Editing a nanobody against a bacterial cupin

The target is a bacterial ChrR-like cupin domain-containing protein, and the binder is a 115-residue nanobody. All structures and outcomes here come from computation, and none has been tested by experiment.

Target sequence: MPAVTPHADHLNELPPLASRYVDVEALPWQPTASEGITMKVLLSEPETGLLTALFKWEPGARLYKHEHVEIEQTYVLEGSIVDAEGTASVGNFSWRPKGNQHEAWSPDGALVFCFFLKPNKFLEGPSAGKDLLPEE

Starting nanobody: QVQLVESGGGLVQAGGSLRLSCAASGFISNIKSVAWYRQAPGKEREWVAAIFVDDGDTKYADSVKGRFTISRDNAKNTVYLQMNSLKPEDTAVYYCYVRSGDKYWGQGTQVTVSA

Structure prediction before any mutation:
Amino acid sequence: MPAVTPHADHLNELPPLASRYVDVEALPWQPTASEGITMKVLLSEPETGLLTALFKWEPGARLYKHEHVEIEQTYVLEGSIVDAEGTASVGNFSWRPKGNQHEAWSPDGALVFCFFLKPNKFLEGPSAGKDLLPEE
Amino acid sequence: QVQLVESGGGLVQAGGSLRLSCAASGFISNIKSVAWYRQAPGKEREWVAAIFVDDGDTKYADSVKGRFTISRDNAKNTVYLQMNSLKPEDTAVYYCYVRSGDKYWGQGTQVTVSA
């Protein structure tokens, strides 16, 4: 299965090499396994695990200890994400190397753009053993 | 409608201590976390401390770490903020915030720290 934007089926009508221009507002916010965090999937390639998404964190939402299976890249559009090592704040970029493990939370809420070569894997908390993909 | 009621604010000299309390007027099911925020005049509201109900973990803003302690008394269903070594910069209205299925904000309690 090649890369797609879920919930934007009109893009399937384009020639294989055409650029895809995504109407992000039209995409649905979907629940994640993490309470208080929802996502819009912008780009997904299920066979490789490639995932690009927006994540919306409620104020006080928490992401329990997880492992970055591959490099994760994050750009902060609104608010901030905090962990033991620092704060990713609006207009800034952070990345986590393969194998990094941490927990994070957002005291004031956040909107972030994230790029994953493979989805994160939860190690602790209510979602231990799950990843960040939307529940079906 | 359930309301959150903060208490324990007041006027204190620098170096002093205060203990804030937050209690609900009724039952709130499935509380996930309780936090304190503060807002000084002319500034944006900022997070101070949080306690997560499921594992008891606590988090603190850098500006208060080591001086403030958040705790929860499950029997009284009350959350406290112990504020030690107070500085004039801690002067603000302090708000209690409860996350459950819903989100609840208190009305705030004034803390004033004089030089």
């Amino acid at each position: 299965m090649p890369a797609v934007t879920p919930h934007a089926d009109h893009l399937n009508e384009l020639p294989p090499l055409a650029s895809r221009y995504v109407d992000v507002e039209a995409l649905p916010w979907q629940p994640t396994a993490s309470e208080g965090i929802t996502m819009k999937v912008l780009l997904s390639e299920p066979e490789t695990g490639l995932l690009t998404a927006l994540f919306k964190w409620e104020p006080g939402a928490r992401l329990y200890k997880h492992e970055h299976v591959e490099i994760e890249q994050t750009y902060v559009l609104e608010g901030s994400i905090v962990d033991a090592e620092g704060t990713a704040s609006v207009g800034n970029f952070s990345w986590r190397p393969k194998g990094n493990q941490h927990e994070a939370w957002s005291p004031d809420g956040a909107l972030v753009f994230c790029f994953f070569l493979k989805p994160n894997k939860f190690l602790e908390g209510p979602s231990a053993g799950k990843d960040l993909l939307p529940e079906e | 409608q359930v309301q959150l009621v903060e208490s324990g604010g007041g006027l204190v000299q620098a170096g002093g201590s205060l203990r804030l309390s937050c209690a609900a007027s009724g039952f709130i099911s499935n509380i996930k976390s309780v936090a304190w925020y503060r807002q000084a005049p002319g500034k944006e509201r900022e997070w101070v401390a949080a306690i997560f109900v499921d594992d008891g973990d606590t988090k603190y803003a850098d500006s208060v770490k080591g001086r403030f302690t958040i705790s929860r008394d499950n029997a009284k269903n009350t959350v406290y903020l112990q504020m030690n070594s107070l500085k004039p910069e801690d002067t603000a209205v302090y708000y209690c915030y409860v996350r459950s299925g819903d989100k609840y904000w208190g009305q705030g309690t004034q803390v004033t720290v004089s030089a």

The site centres on the target's strand residues G60, A61, R62 and W105, bordered by loops carrying E35, E58, P59, Y64, E103, P107 and D108. Residues are numbered sequentially along each chain, not by an antibody scheme.

At the start, the binder's CDR2 aspartates D54, D55 and D57 form salt bridges with target R62. Its framework residues Y37 and W47 rest on target P107, while R99 and K103 in CDR3 pair with target E58. Each design is compared with the template, meaning the best design so far.

True or false: relative to the starting template, S33F is predicted to favor binding? True. The small CDR1 serine only grazes target G60, whereas phenylalanine packs against P59, G60 and W105. Glycine leaves the backbone exposed, and covering it and the nearby rings probably outweighs the loss of a salt bridge between binder K59 and target E103. S33F enters the template.

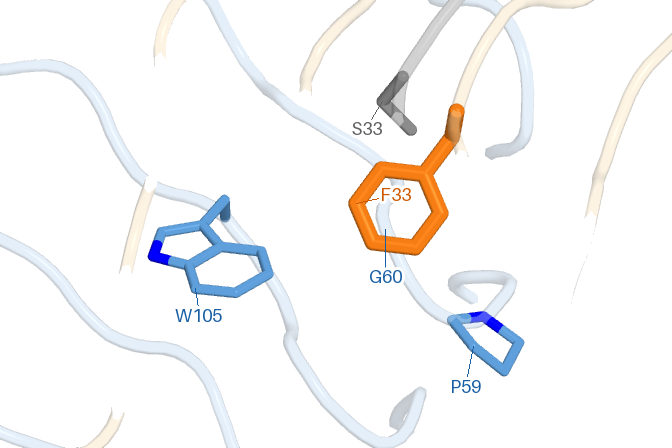
S33F beside target P59, G60 and W105, with the old side chain in gray, the new one in orange and target residues in blue. These views use one predicted model apiece and draw its polar contacts as dashes; the text goes by what most predictions agree on, which may be fewer bonds.

Up, down or flat: predicted binding after K59R+Y97D? Up. In CDR2, the lysine lies on target W105, while the arginine packs against R62 and E103 and hydrogen-bonds to the backbone of L63 and A104. In CDR3, residue 97 gives up its packing on target P59 and puts a negative charge near D108. The binder shifts its pose. The new hydrogen bonds may offset the like charges now close to R62 and D108, but neither edit can be credited alone. Both are carried forward.

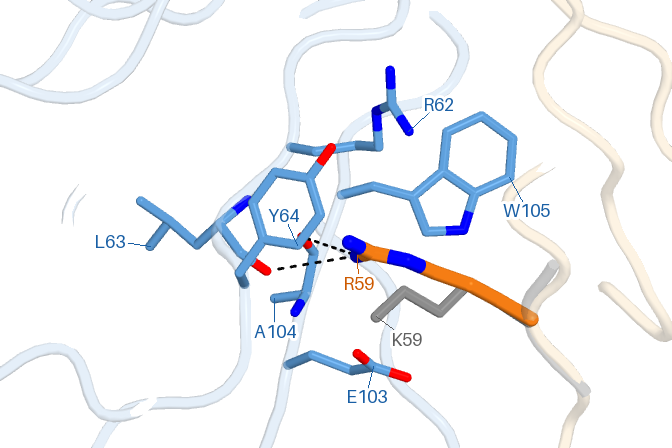
K59R with target R62, L63, Y64, E103, A104 and W105, the old binder overlaid on the new pose.

In the model, does D97Y+S100H tighten or loosen the complex? It loosens it. Tyrosine removes the charge near target D108 and returns to P59, and the pose moves again, restoring the hydrogen bond from binder Y37 to the backbone of target P107. Binder F33, A35 and W47 each lose a packing contact. CDR3 residue 100 makes no lasting contact as serine or histidine, so the contacts do not reveal which edit is costly.

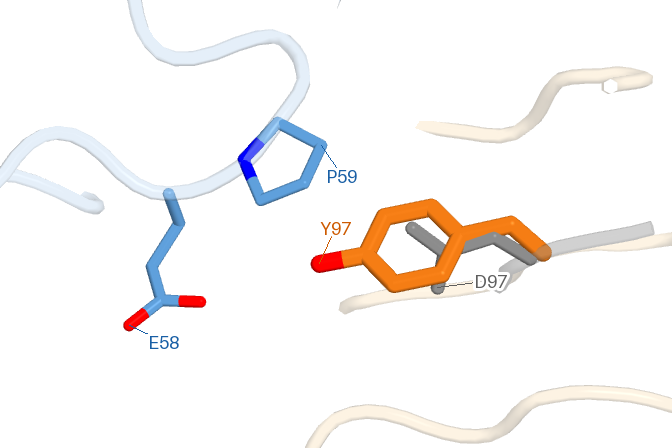
D97Y near target E58 and P59, the old binder overlaid on the new pose.

By your best estimate, does F33M strengthen, weaken or preserve binding? It weakens it greatly, by the computed estimate, and no reliable complex emerges. The template's F33 lies against target G60, W105 and P107. Methionine is also hydrophobic, but a flexible chain may be a poor substitute for a flat ring here.

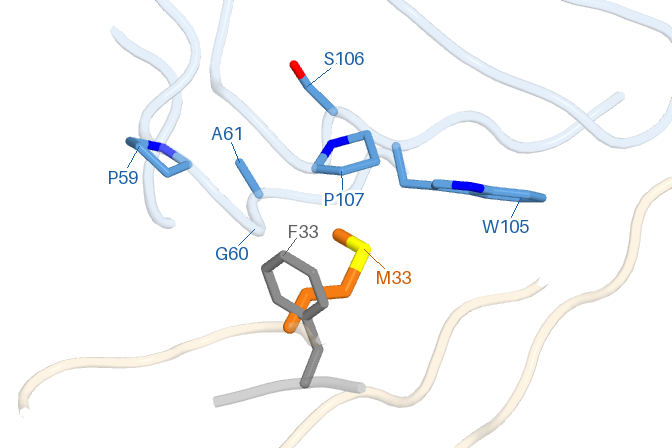
F33M with target P59, G60, A61, W105, S106 and P107.

True or false: D54F+R99L is expected to favor binding? False; it is strongly disfavored, and the model cannot place the binder with confidence. In the template, D54 pairs with target R62, while R99 packs on target P59 and pairs with D108. Two hydrophobic replacements remove both salt bridges at once, a plausible cause of the loss.

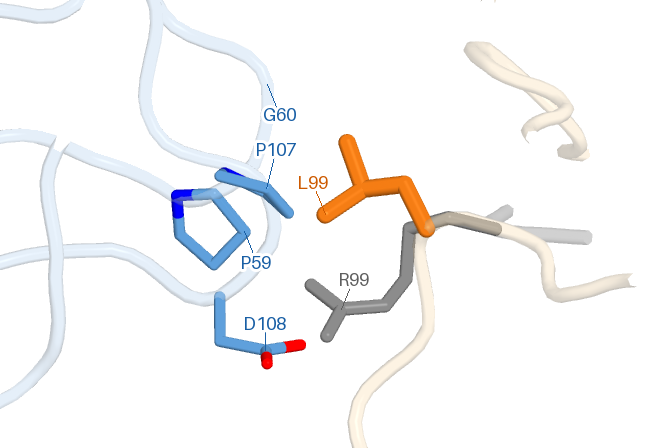
R99L overlaid on the earlier design's pose, with target P59, G60, P107 and D108.

Does computed binding go up, down or stay flat after S100H+G101D? Down. Neither original CDR3 residue holds a contact with the target. The histidine now packs against target D108 and the aspartate brushes it, while binder K103 loses its salt bridge to that residue. The exchange appears to be a poor one.

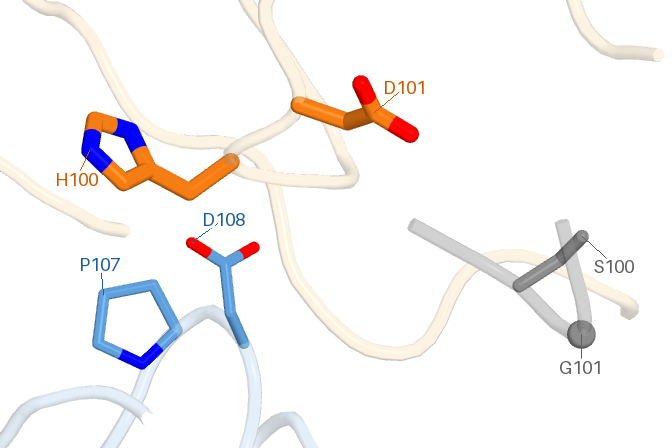
S100H+G101D near target P107 and D108, the old binder overlaid on the new pose.

Does D54F alone tighten or loosen the modelled complex? It loosens it considerably. The aspartate's salt bridge with target R62 disappears, and in this pose the phenylalanine finds no stable partner. Binder A35 also leaves target W105. A useful charge pair seems to have been given up for nothing.

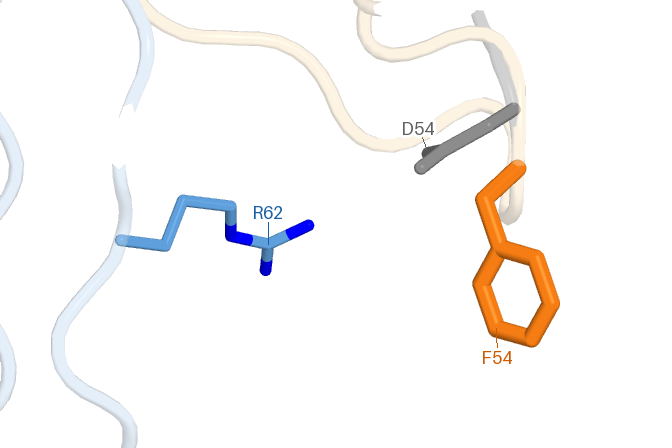
D54F beside target R62.

Would you estimate that G101D strengthens, weakens or preserves binding? It is predicted to preserve it, and the template stays as it is. Neither residue engages the target, and the lost packing of binder A35 on target W105 makes little difference. This points to S100H, alone or in combination, as the liability in S100H+G101D.

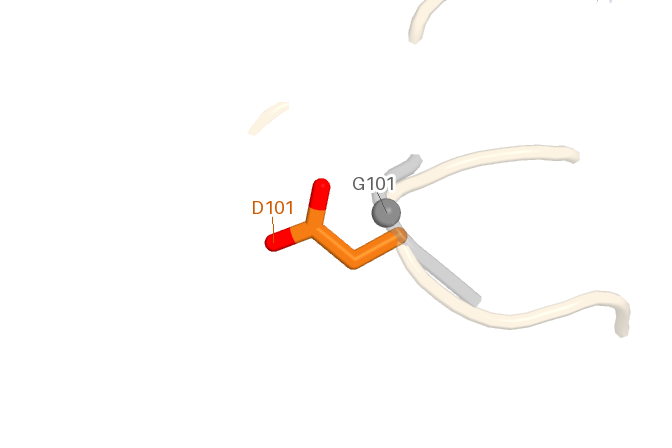
G101D, with no target residue near enough to be drawn.

True or false: the model expects D54G+K103Y to favor binding? False; binding is disfavored. Binder D54 loses its salt bridge to target R62, and binder K103 loses its own to D108. Neither replacement makes a lasting contact, so the decline probably reflects charge pairs removed without compensation, in unknown shares.

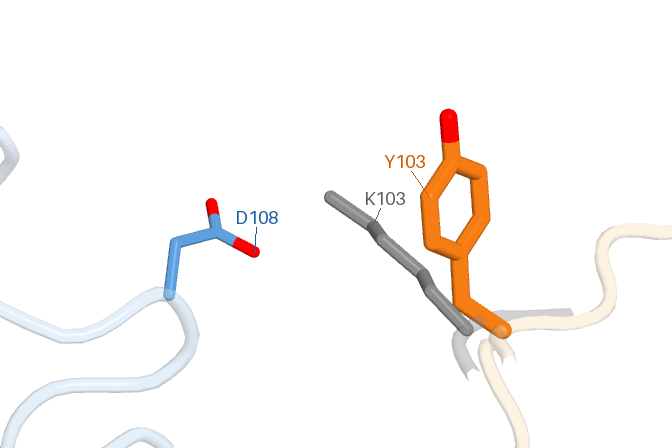
K103Y beside target D108.

Up, down or flat: modelled binding after D54F+D97Y? Up. Y97 again replaces the charge near target D108 with packing on P59. The pose shifts, bringing binder K32 onto target E35 and binder Y37 onto P59 and the backbone of P107. F54 gives up the aspartate's bridge to R62, but now packs against target Y64, G125 and P126.

This design differs from the much poorer D54F design only at residue 97. The inference is that Y97 supports a pose in which the ring at 54 has a surface to lie on. Both edits join the template.

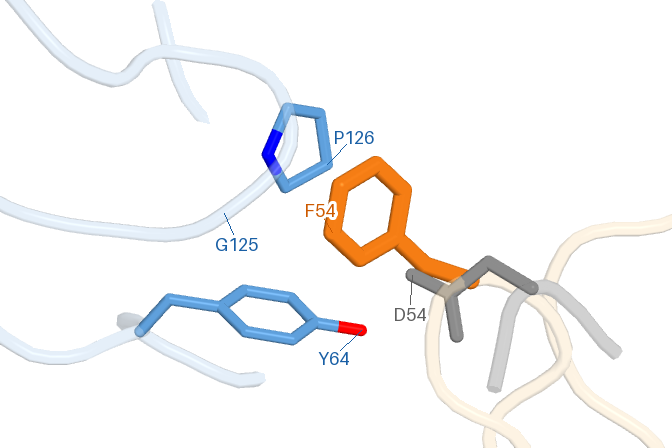
D54F with target Y64, G125 and P126, the old binder overlaid on the new pose.

In the model, does F54L tighten or loosen the complex? It loosens it. Leucine still touches target Y64 and P126 but misses G125. In this pose, the broader aromatic ring seems to cover the patch better.

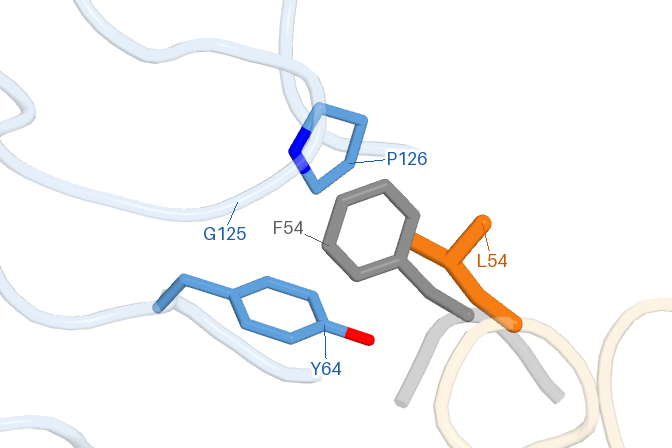
F54L against target Y64, G125 and P126.

What is your estimate for D55N+R59E: stronger, weaker or unchanged binding? Much weaker, by prediction, with no dependable pose. In the template, D55 pairs with target R62, and R59 pairs with target E103 while packing on W105. Asparagine removes one charge, and glutamate would face E103 with a like charge. Either could be responsible.

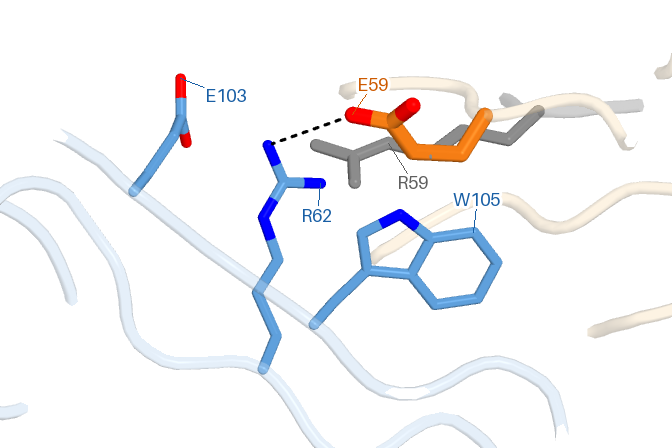
R59E with target R62, E103 and W105.

True or false: F54W+R99P is predicted to favor binding? False; it is heavily disfavored, and the binder finds no convincing placement. The template's R99 packs on target E35 and E58, forms a salt bridge with E35 and hydrogen-bonds to the backbone of P59 and G60. Proline cannot supply those polar bonds and may bend CDR3. Tryptophan might also be too large for F54's patch, but its effect cannot be separated.

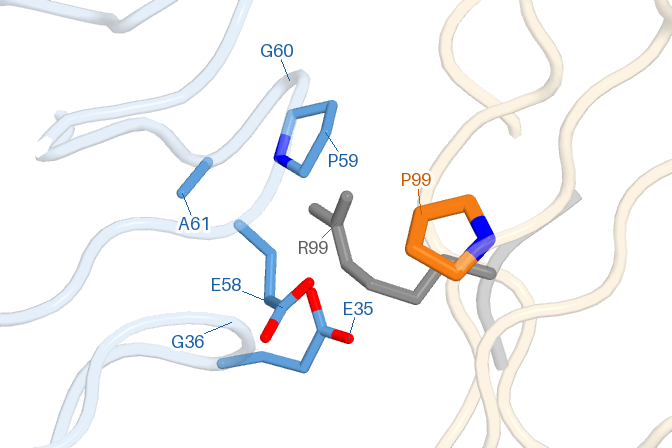
R99P overlaid on the earlier design's pose, with target E35, G36, E58, P59, G60 and A61.

Is predicted binding up, down or flat after F52A+F54V? Far down. At CDR2 position 52, alanine keeps contact with target R62 but loses W105. Valine at 54 only skims target Y64, leaving G125 and P126. Binder Y37 and R99 also lose some packing. Shrinking both rings probably leaves too little surface buried.

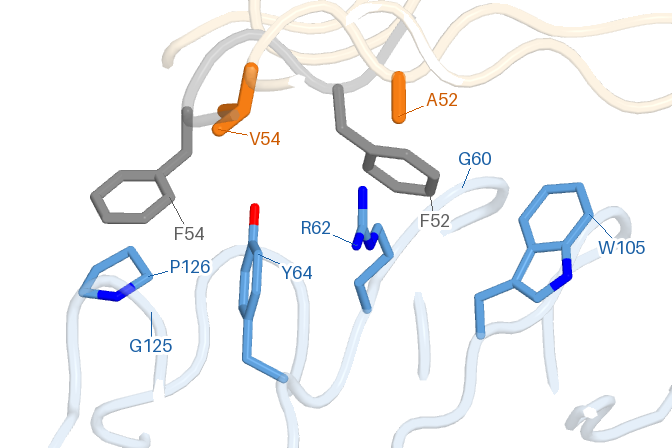
F52A+F54V with target G60, R62, Y64, W105, G125 and P126.

Does F33W+Y97W tighten or loosen the computed complex? It loosens it markedly. W33 reaches target E35, G60 and A61 but lacks the phenylalanine's contact with W105, and W97 no longer packs on P59. Both tryptophans hydrogen-bond to the backbone of target P59, while binder R99 loses its bonds to P59 and G60. Despite the new contacts, the larger rings appear to displace a better arrangement.

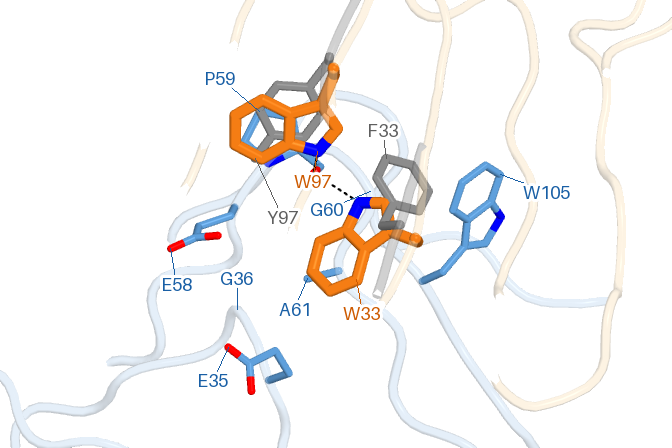
F33W+Y97W with target E35, G36, E58, P59, G60, A61 and W105.

The best design overall carries S33F+D54F+K59R, with residue 97 back to its original tyrosine. Its interface is modelled with confidence, and its predicted binding is far better than the starting nanobody's.

Final nanobody: QVQLVESGGGLVQAGGSLRLSCAASGFISNIKFVAWYRQAPGKEREWVAAIFVFDGDTRYADSVKGRFTISRDNAKNTVYLQMNSLKPEDTAVYYCYVRSGDKYWGQGTQVTVSA

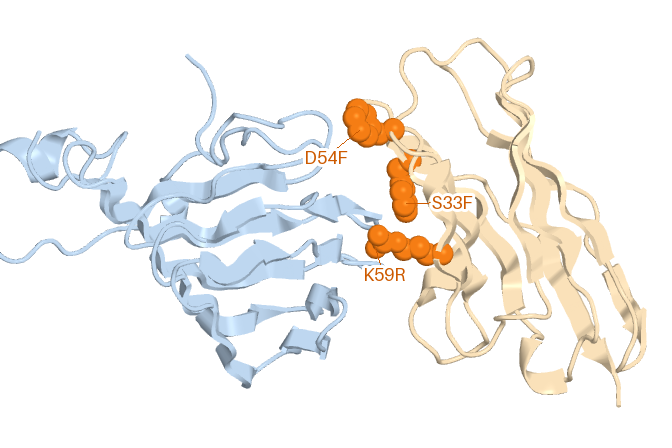
The whole final complex, with the target in pale blue, the binder in pale orange and the side chains that differ from the start as orange spheres.

For this target, the predictions favor aromatic packing flanked by complementary charges. The binder does best with F33 over target G60 and W105, F52 against R62 and W105, and F54 on Y64, G125 and P126, provided Y97 lies on target P59. Framework Y37 and W47 hold the target's P107 region. Around these rings, the favored design keeps D55 and D57 at target R62, R59 at target E103, K103 at target E58, and R99 bonded to target E35 and the P59–G60 backbone.

The predictions argue against methionine at binder position 33, smaller hydrophobic residues at 54, and removing a salt bridge with nothing to replace it. Designs that replace R99, reverse the charge at 59, add H100 or put tryptophans at 33 and 97 also fare worse, though each of these changes is seen only alongside another edit.